# Tracing substitutions in a minibinder for a DUF1349 protein

The target was a DUF1349 domain-containing protein from Klebsiella pneumoniae.

Target sequence: VTLKMPAFEWVHVQLHQQKGMISLSPPTICNSAKICADFTTLYDQAGLMMMADEQTWLKAGIEFNDDAPAIGSVLTLTHSDWATGLFPGDPRTFWLRLTRKGDALRLQYSTDGERWPLLRLGYFPPGPVKAGVMCCSPERGGLAVAFQDIQLSPPLDKALHDLS

Starting binder: GVDIDIIAEGKVDVDVILYYDENGRVSRLVFEFYDENGELIVSLEFEVDLPEEEIEESLKKYENVKIRREKR

The two are predicted to dock like this:
Amino acid sequence: VTLKMPAFEWVHVQLHQQKGMISLSPPTICNSAKICADFTTLYDQAGLMMMADEQTWLKAGIEFNDDAPAIGSVLTLTHSDWATGLFPGDPRTFWLRLTRKGDALRLQYSTDGERWPLLRLGYFPPGPVKAGVMCCSPERGGLAVAFQDIQLSPPLDKALHDLS
Amino acid sequence: GVDIDIIAEGKVDVDVILYYDENGRVSRLVFEFYDENGELIVSLEFEVDLPEEEIEESLKKYENVKIRREKR
């Protein structure tokens, strides 16, 4: 009879200079979250992040760029690989789901919390990681981001192809 | 328990604000990040269901974190 607890939350604006990660990572990776924010200023960002070290990380979310909300991700394995596209729904509320199984990483987004199109499927090195949330507002102060409905689950319960 | 890790670029001060439900458990957790000039950088809000002492224990490793308690 054990309640499943949210294992962690994380915020970083940039990770490449912070060294406060000497504590062990959370026992589980954040599997999904509902994200609420008003993206109004260039480079406003909010989403999820997974990090092994300063040269090995993934961030994903909405970034306001070119006067529009973009949904995308940056995967850094020494070099960064940025993928982005126009967010197809109301950016004030969106969902992300991150699934890690072995060395496979699946990232999905949702506009309604029910259907979860694939945003990225790729390799991420096995090993300990810290996972959490991220936000960044380099061109203004006071960006407020709410993270709700954080769901943690064992990675064994859903096949990676399951879009529901 | 809970393990809370905070990573931020540069030096920041963090206020952590706890809001409670009717049972005395923390139901809403807010992090406010301030820069060197005392200006708010970002604010993060989490809907949670956690005992206060687990949050406090996870945060006591940080010297730049202040905890406030609010009623709502």

All structures and binding effects described here were computed, and none was measured.

## 1. F31Y and E47I

Together, F31Y and E47I were predicted to impair binding. Binder Phe31 had made no lasting contact, while Glu47 had hydrogen-bonded backbone to backbone with target Phe147 and rested against Gln148. The variant could not be placed reliably, leaving the cause unclear. The starting design remained the incumbent.

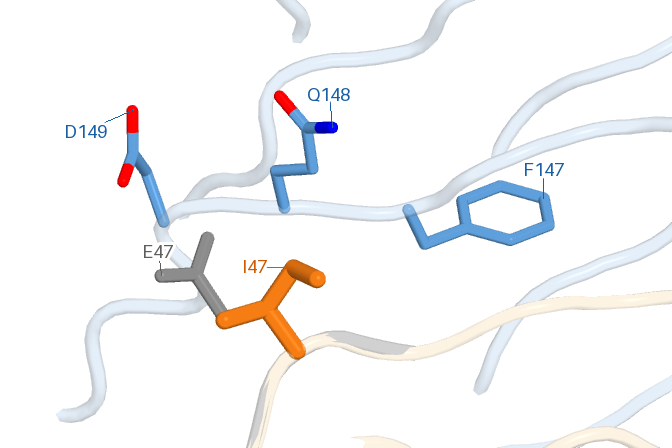
E47I near target Phe147, Gln148 and Asp149, with the variant overlaid on the earlier pose (old side chain gray, new orange, target residues blue). These views use one predicted model apiece and draw its polar contacts as dashes; some don't hold up in repeat predictions, and the text doesn't count them.

## 2. D35E and I41A

D35E with I41A gave a much better predicted binder, which became the incumbent. Binder Ala41, in the third strand, kept the backbone bond to target Gly142, lost one to Ser137 and met Phe8, which Glu35 also brushed. The binder's N-terminus gained backbone bonds to target His16 and Gln18. Alanine's small size may have allowed a closer fit, though neither substitution was tried alone.

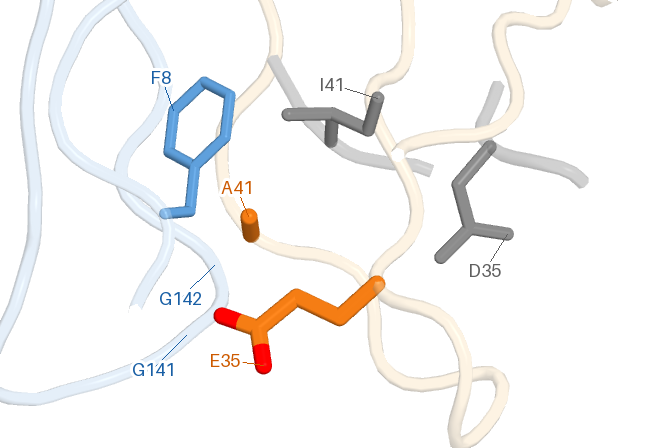
I41A and D35E with target Phe8, Gly141 and Gly142.

## 3. V12T and A41Y

V12T and A41Y were predicted to destabilize the complex greatly. Binder Val12 and Ala41 had both contacted target Phe8, and the variant had no dependable pose. Threonine's polarity or tyrosine's bulk may have suited that nonpolar contact poorly.

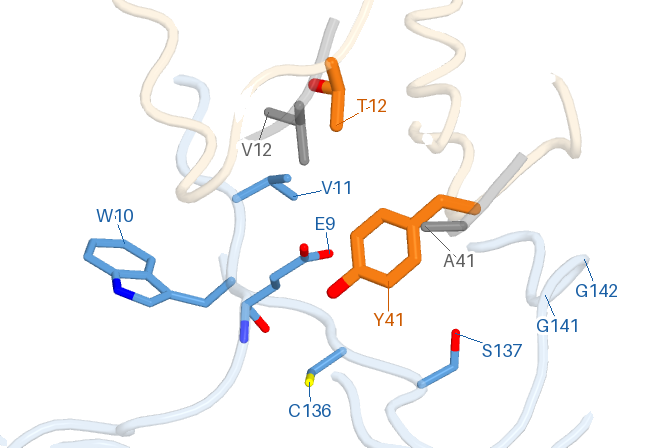
A41Y and V12T with target Glu9, Trp10, Val11, Ser137 and Gly142.

## 4. D3A and V42L

The variant carrying D3A and V42L was a far poorer predicted binder. Binder loop residue 3 lost its backbone bond to target His16. Leu42 kept target Cys135 but exchanged Phe8 for Leu143, and binder Phe31 left target Val13. The longer leucine may have shifted the neighboring strands.

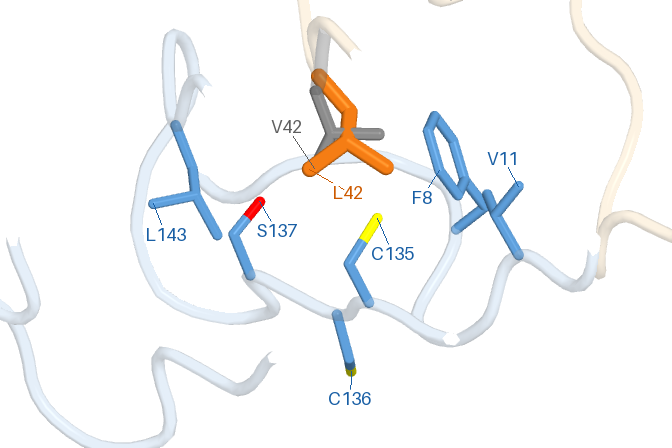
V42L with target Phe8, Cys135 and Leu143.

## 5. F46Y and E47R

F46Y plus E47R was predicted to impair binding severely. Binder Arg47 replaced a like-charge pairing with a salt bridge to target Asp149. Tyr46 hydrogen-bonded to the backbone of target Val13 but lost Val133 and Phe147. The new polar bonds may not have repaid that lost hydrophobic contact.

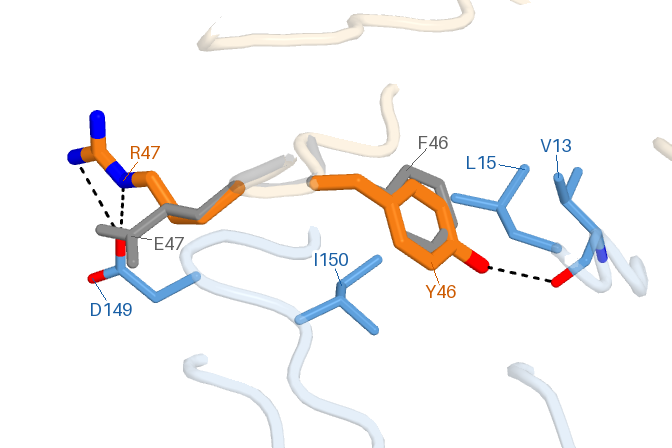
F46Y and E47R with target Val13, Leu15, Asp149 and Ile150, the old binder overlaid on the new pose.

## 6. D3S and E9N

D3S and E9N produced a much poorer predicted binder. In the incumbent, binder Asp3 had bonded to the backbone of target His16, and binder Glu9 had touched the target's own Glu9. With the variant's placement uncertain, contacts offered no explanation.

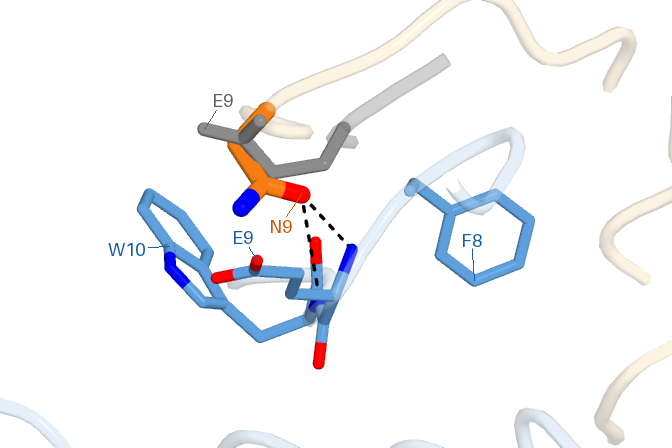
E9N with target Phe8, Glu9 and Trp10.

## 7. V2A and S43L

Combining V2A with S43L was predicted to destabilize the complex. The backbone bond to target His16 passed from binder Asp3 to Ala2. Like the serine before it, binder Leu43 bonded to the backbones of target Leu143 and Val145 and lay against Ala144. Such similar contacts did not explain the decline.

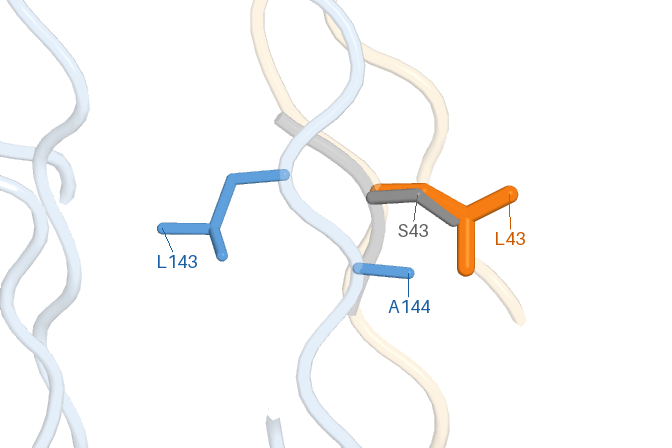
S43L with target Leu143 and Ala144.

## 8. D5E and L40F

D5E and L40F were predicted to impair binding sharply. Binder Glu5 preserved the salt bridge to target Lys130. Phe40 touched target Gly142 but lost the backbone bond to it, and binder Ser43 left target Ala144. The ring may have disturbed the start of the binder's third strand.

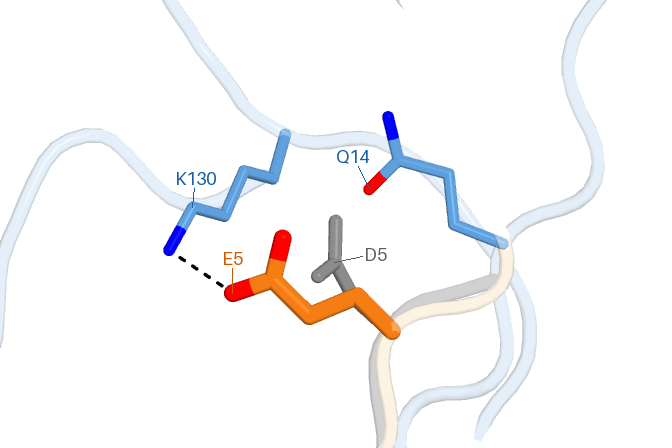
D5E with target Gln14 and Lys130.

## 9. D3F and L50R

With D3F and L50R, the design was a far poorer predicted binder. The pose shifted, and the binder's N-terminus lost its backbone bonds to target His16 and Gln18. Binder Phe3 only grazed target Trp10, while Arg50 lost leucine's faint contact with Gln17, so little replaced those bonds.

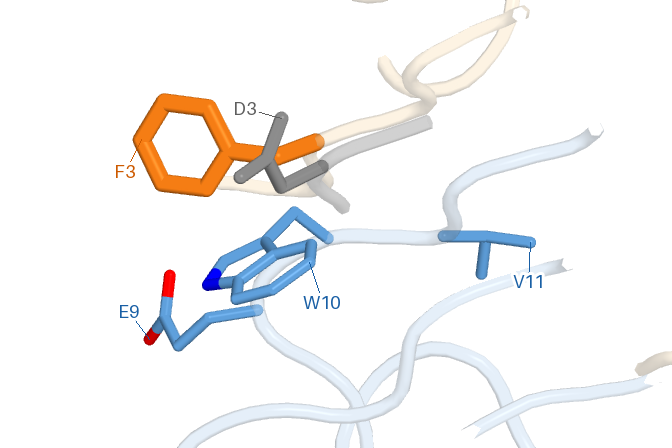
D3F with target Glu9, Trp10 and Val11, the old binder overlaid on the new pose.

## 10. F33E and L40V

F33E with L40V was predicted to destabilize the complex severely. Binder Phe33, in the second strand, had covered target Phe8 and Val11, and Leu40 had bonded to the backbone of Gly142. No trustworthy pose emerged. A charge beside those nonpolar residues was a plausible cost, though valine may have contributed.

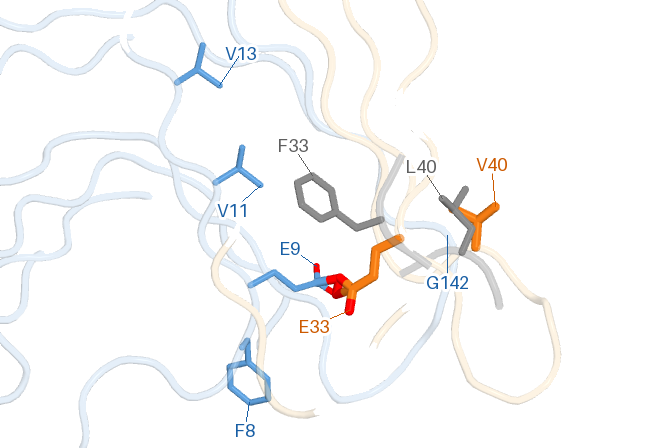
F33E and L40V with target Phe8, Val11 and Gly142.

## 11. E35D and S43N

The pair E35D and S43N made a much poorer predicted binder. Binder Glu35 had only skimmed target Phe8, whereas Ser43 had paired with Leu143 and Val145. The variant's position was unresolved. Since the starting design had docked with Asp35, suspicion fell on asparagine, which tends to fit strands poorly.

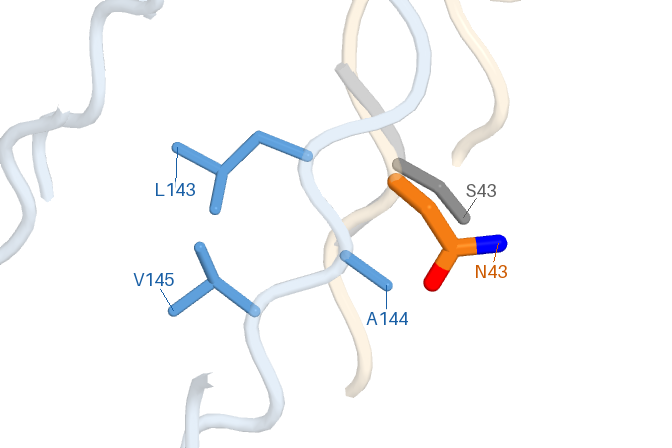
S43N with target Leu143, Ala144 and Val145.

## 12. F33L and E47D

F33L and E47D left predicted binding about the same, and the incumbent stayed. Binder Leu33 lost the ring's contacts with target Phe8 and Val11. Asp47 gained a backbone bond to target Phe147 and no longer sat close to Asp149. Either both changes were mild or their effects offset each other.

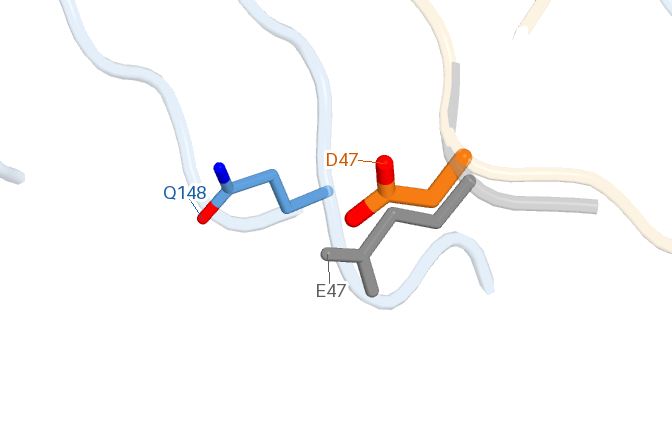
E47D with target Gln148.

## 13. L29I and F46L

L29I and F46L were predicted to stabilize the complex, and this variant became the incumbent. Both binder positions gave up target Leu15, but Leu46 retained Val13, Val133, Phe147 and Ile150. Leucine may have fitted this hydrophobic cluster more comfortably, or isoleucine may have favored the binder's second strand. No added contact explained the gain.

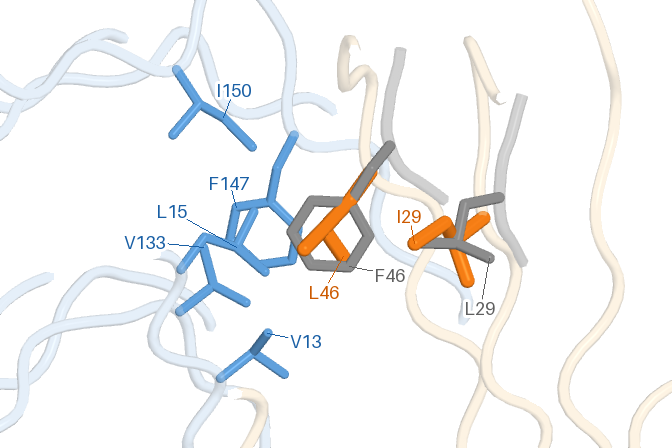
F46L and L29I with target Val13, Leu15, Val133, Phe147 and Ile150.

## 14. F31R and E35S

F31R alongside E35S was predicted to impair binding greatly. Binder Phe31 had leaned on target Val13, while Glu35 no longer had a persistent contact. The variant could not be positioned with confidence. Arginine's charge at a nonpolar contact seemed the likelier cause.

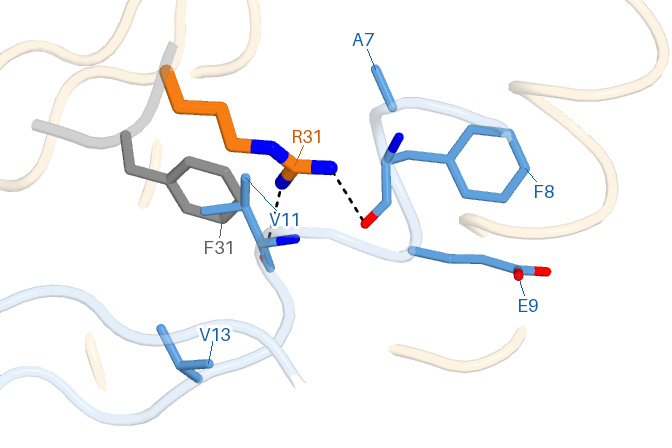
F31R with target Phe8, Val11 and Val13.

## 15. L46V and E47D

L46V and E47D yielded a poorer predicted binder. Binder Val46 reached only target Ile150, losing Val13, Val133 and Phe147, while Asp47 kept its contacts with Phe147 and Gln148. E47D had been tolerated in variant 12, suggesting that valine was too short for the cluster.

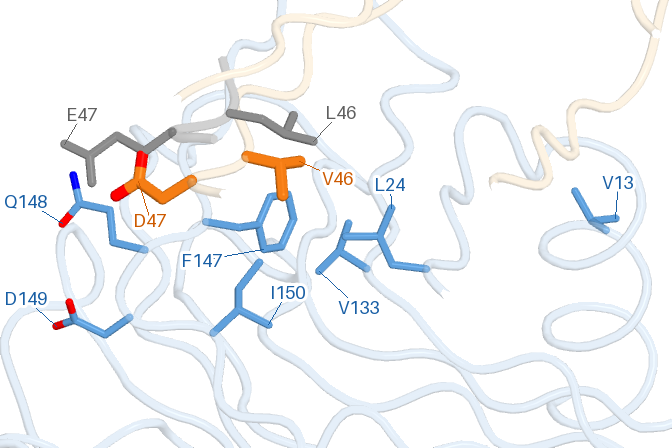
E47D and L46V with target Val13, Val133, Phe147, Gln148 and Ile150.

## 16. D3K and I7W

D3K with I7W was predicted to have little effect on binding, so neither was kept. Binder Lys3 traded target His16 for a backbone bond to Ser25. Trp7 left target His12 for Leu15, Gln18 and Met21, and binder Asp5 stopped resting against target Lys130. These loop contacts seemed interchangeable.

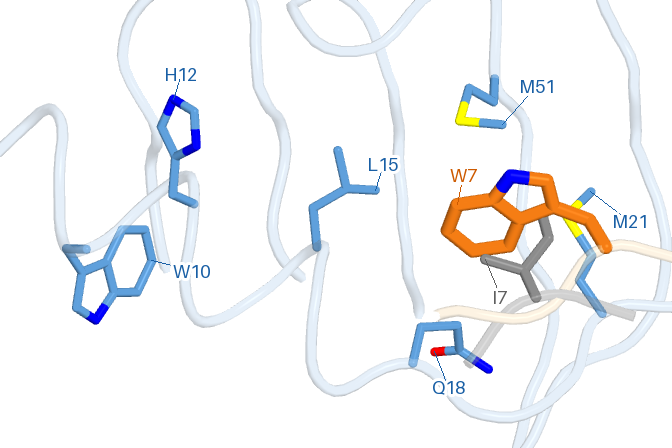
I7W with target His12, Leu15, Gln18 and Met21.

## 17. G1E and E47F

G1E and E47F made a comparable predicted binder and were not carried forward. Binder Glu1 lost glycine's light contacts with the target loop around Gln17. Phe47 kept the backbone bond to target Phe147 and the contact with Gln148. Removing the like charge near Asp149 brought no evident benefit.

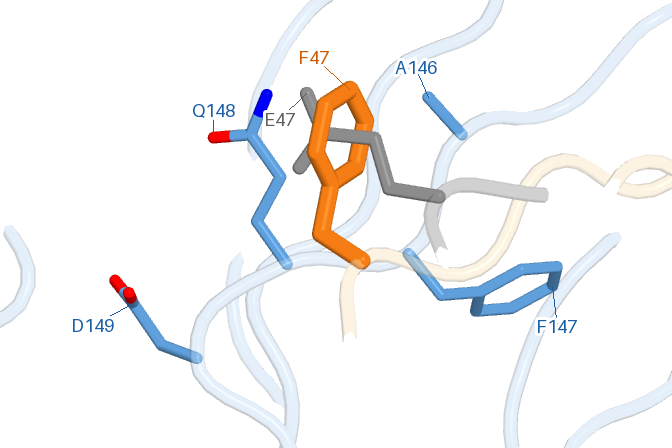
E47F with target Phe147, Gln148 and Asp149.

## 18. E9I and E45I

E9I and E45I were predicted to leave the complex about as stable, and the incumbent stood. Binder Ile9 shed the like-charge pairing with target Glu9 and met Leu15, His16 and Gln18. Ile45 kept the backbone bonds to target Val145 and Phe147, which need no particular side chain. Binder Ala41 lost a bond to target Ser137, present in this incumbent, possibly offsetting any gain.

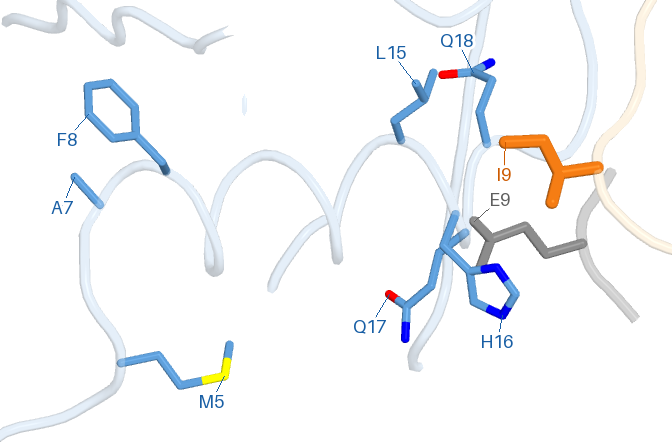
E9I with target Leu15, His16, Gln17 and Gln18.

## 19. F33H and E54R

F33H and E54R were predicted to destabilize the complex greatly. Binder His33 touched target Glu9 instead of Val11, while helix position 54 made no lasting contact before or after. Leucine had been tolerated at position 33 despite losing Val11, so histidine's polarity may have mattered more than the lost contact.

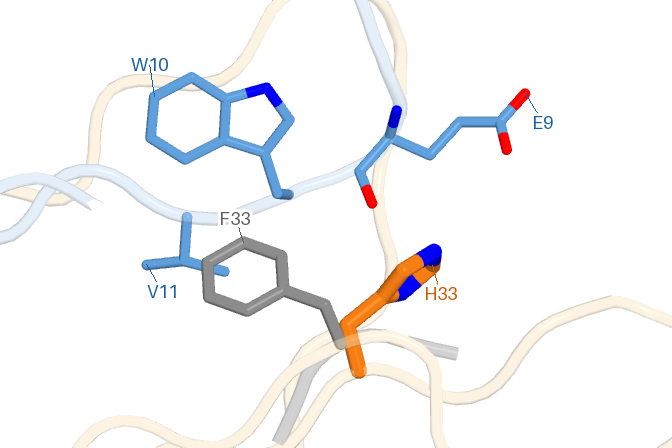
F33H with target Glu9, Trp10 and Val11.

## What the target wants from a binder

The best design was variant 13, a far better predicted binder than the start, carrying L29I, D35E, I41A and F46L.

Final binder: GVDIDIIAEGKVDVDVILYYDENGRVSRIVFEFYEENGELAVSLELEVDLPEEEIEESLKKYENVKIRREKR

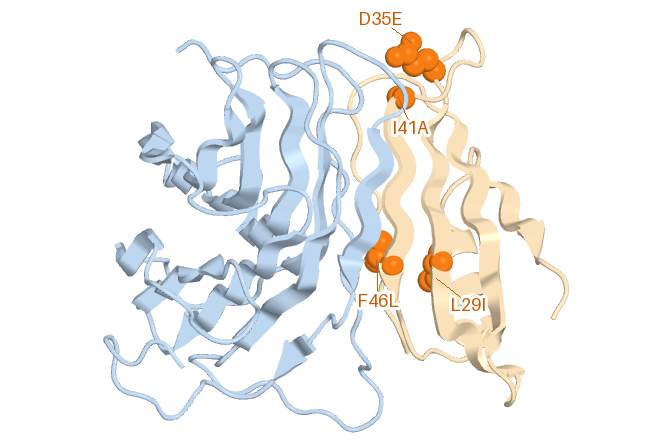
The final complex, with the target pale blue, the binder pale orange and side chains that differ from the start as orange spheres.

The predictions favored backbone pairing between binder residues 40–47 and target Gly142 through Phe147. Along that stretch they preferred leucine at 40, a small alanine at 41, valine at 42 against target Cys135, and serine at 43. Binder Leu44 covered target Val11, Cys135 and Phe147, and position 46 was best served by leucine reaching Val13, Val133, Phe147 and Ile150.

The predictions also favored nonpolar side chains at binder positions 31 and 33, facing target Val13 and Val11. Binder Asp5 supplied a salt bridge to target Lys130, although its value was never isolated. Binder positions 7, 9, 45 and 47 accepted some quite different residues without a net gain.

Because substitutions came in pairs, individual preferences remained inferences. The predictions argued against polar or charged groups at binder positions 31 and 33, tyrosine or valine at 46, and larger side chains at 40–43.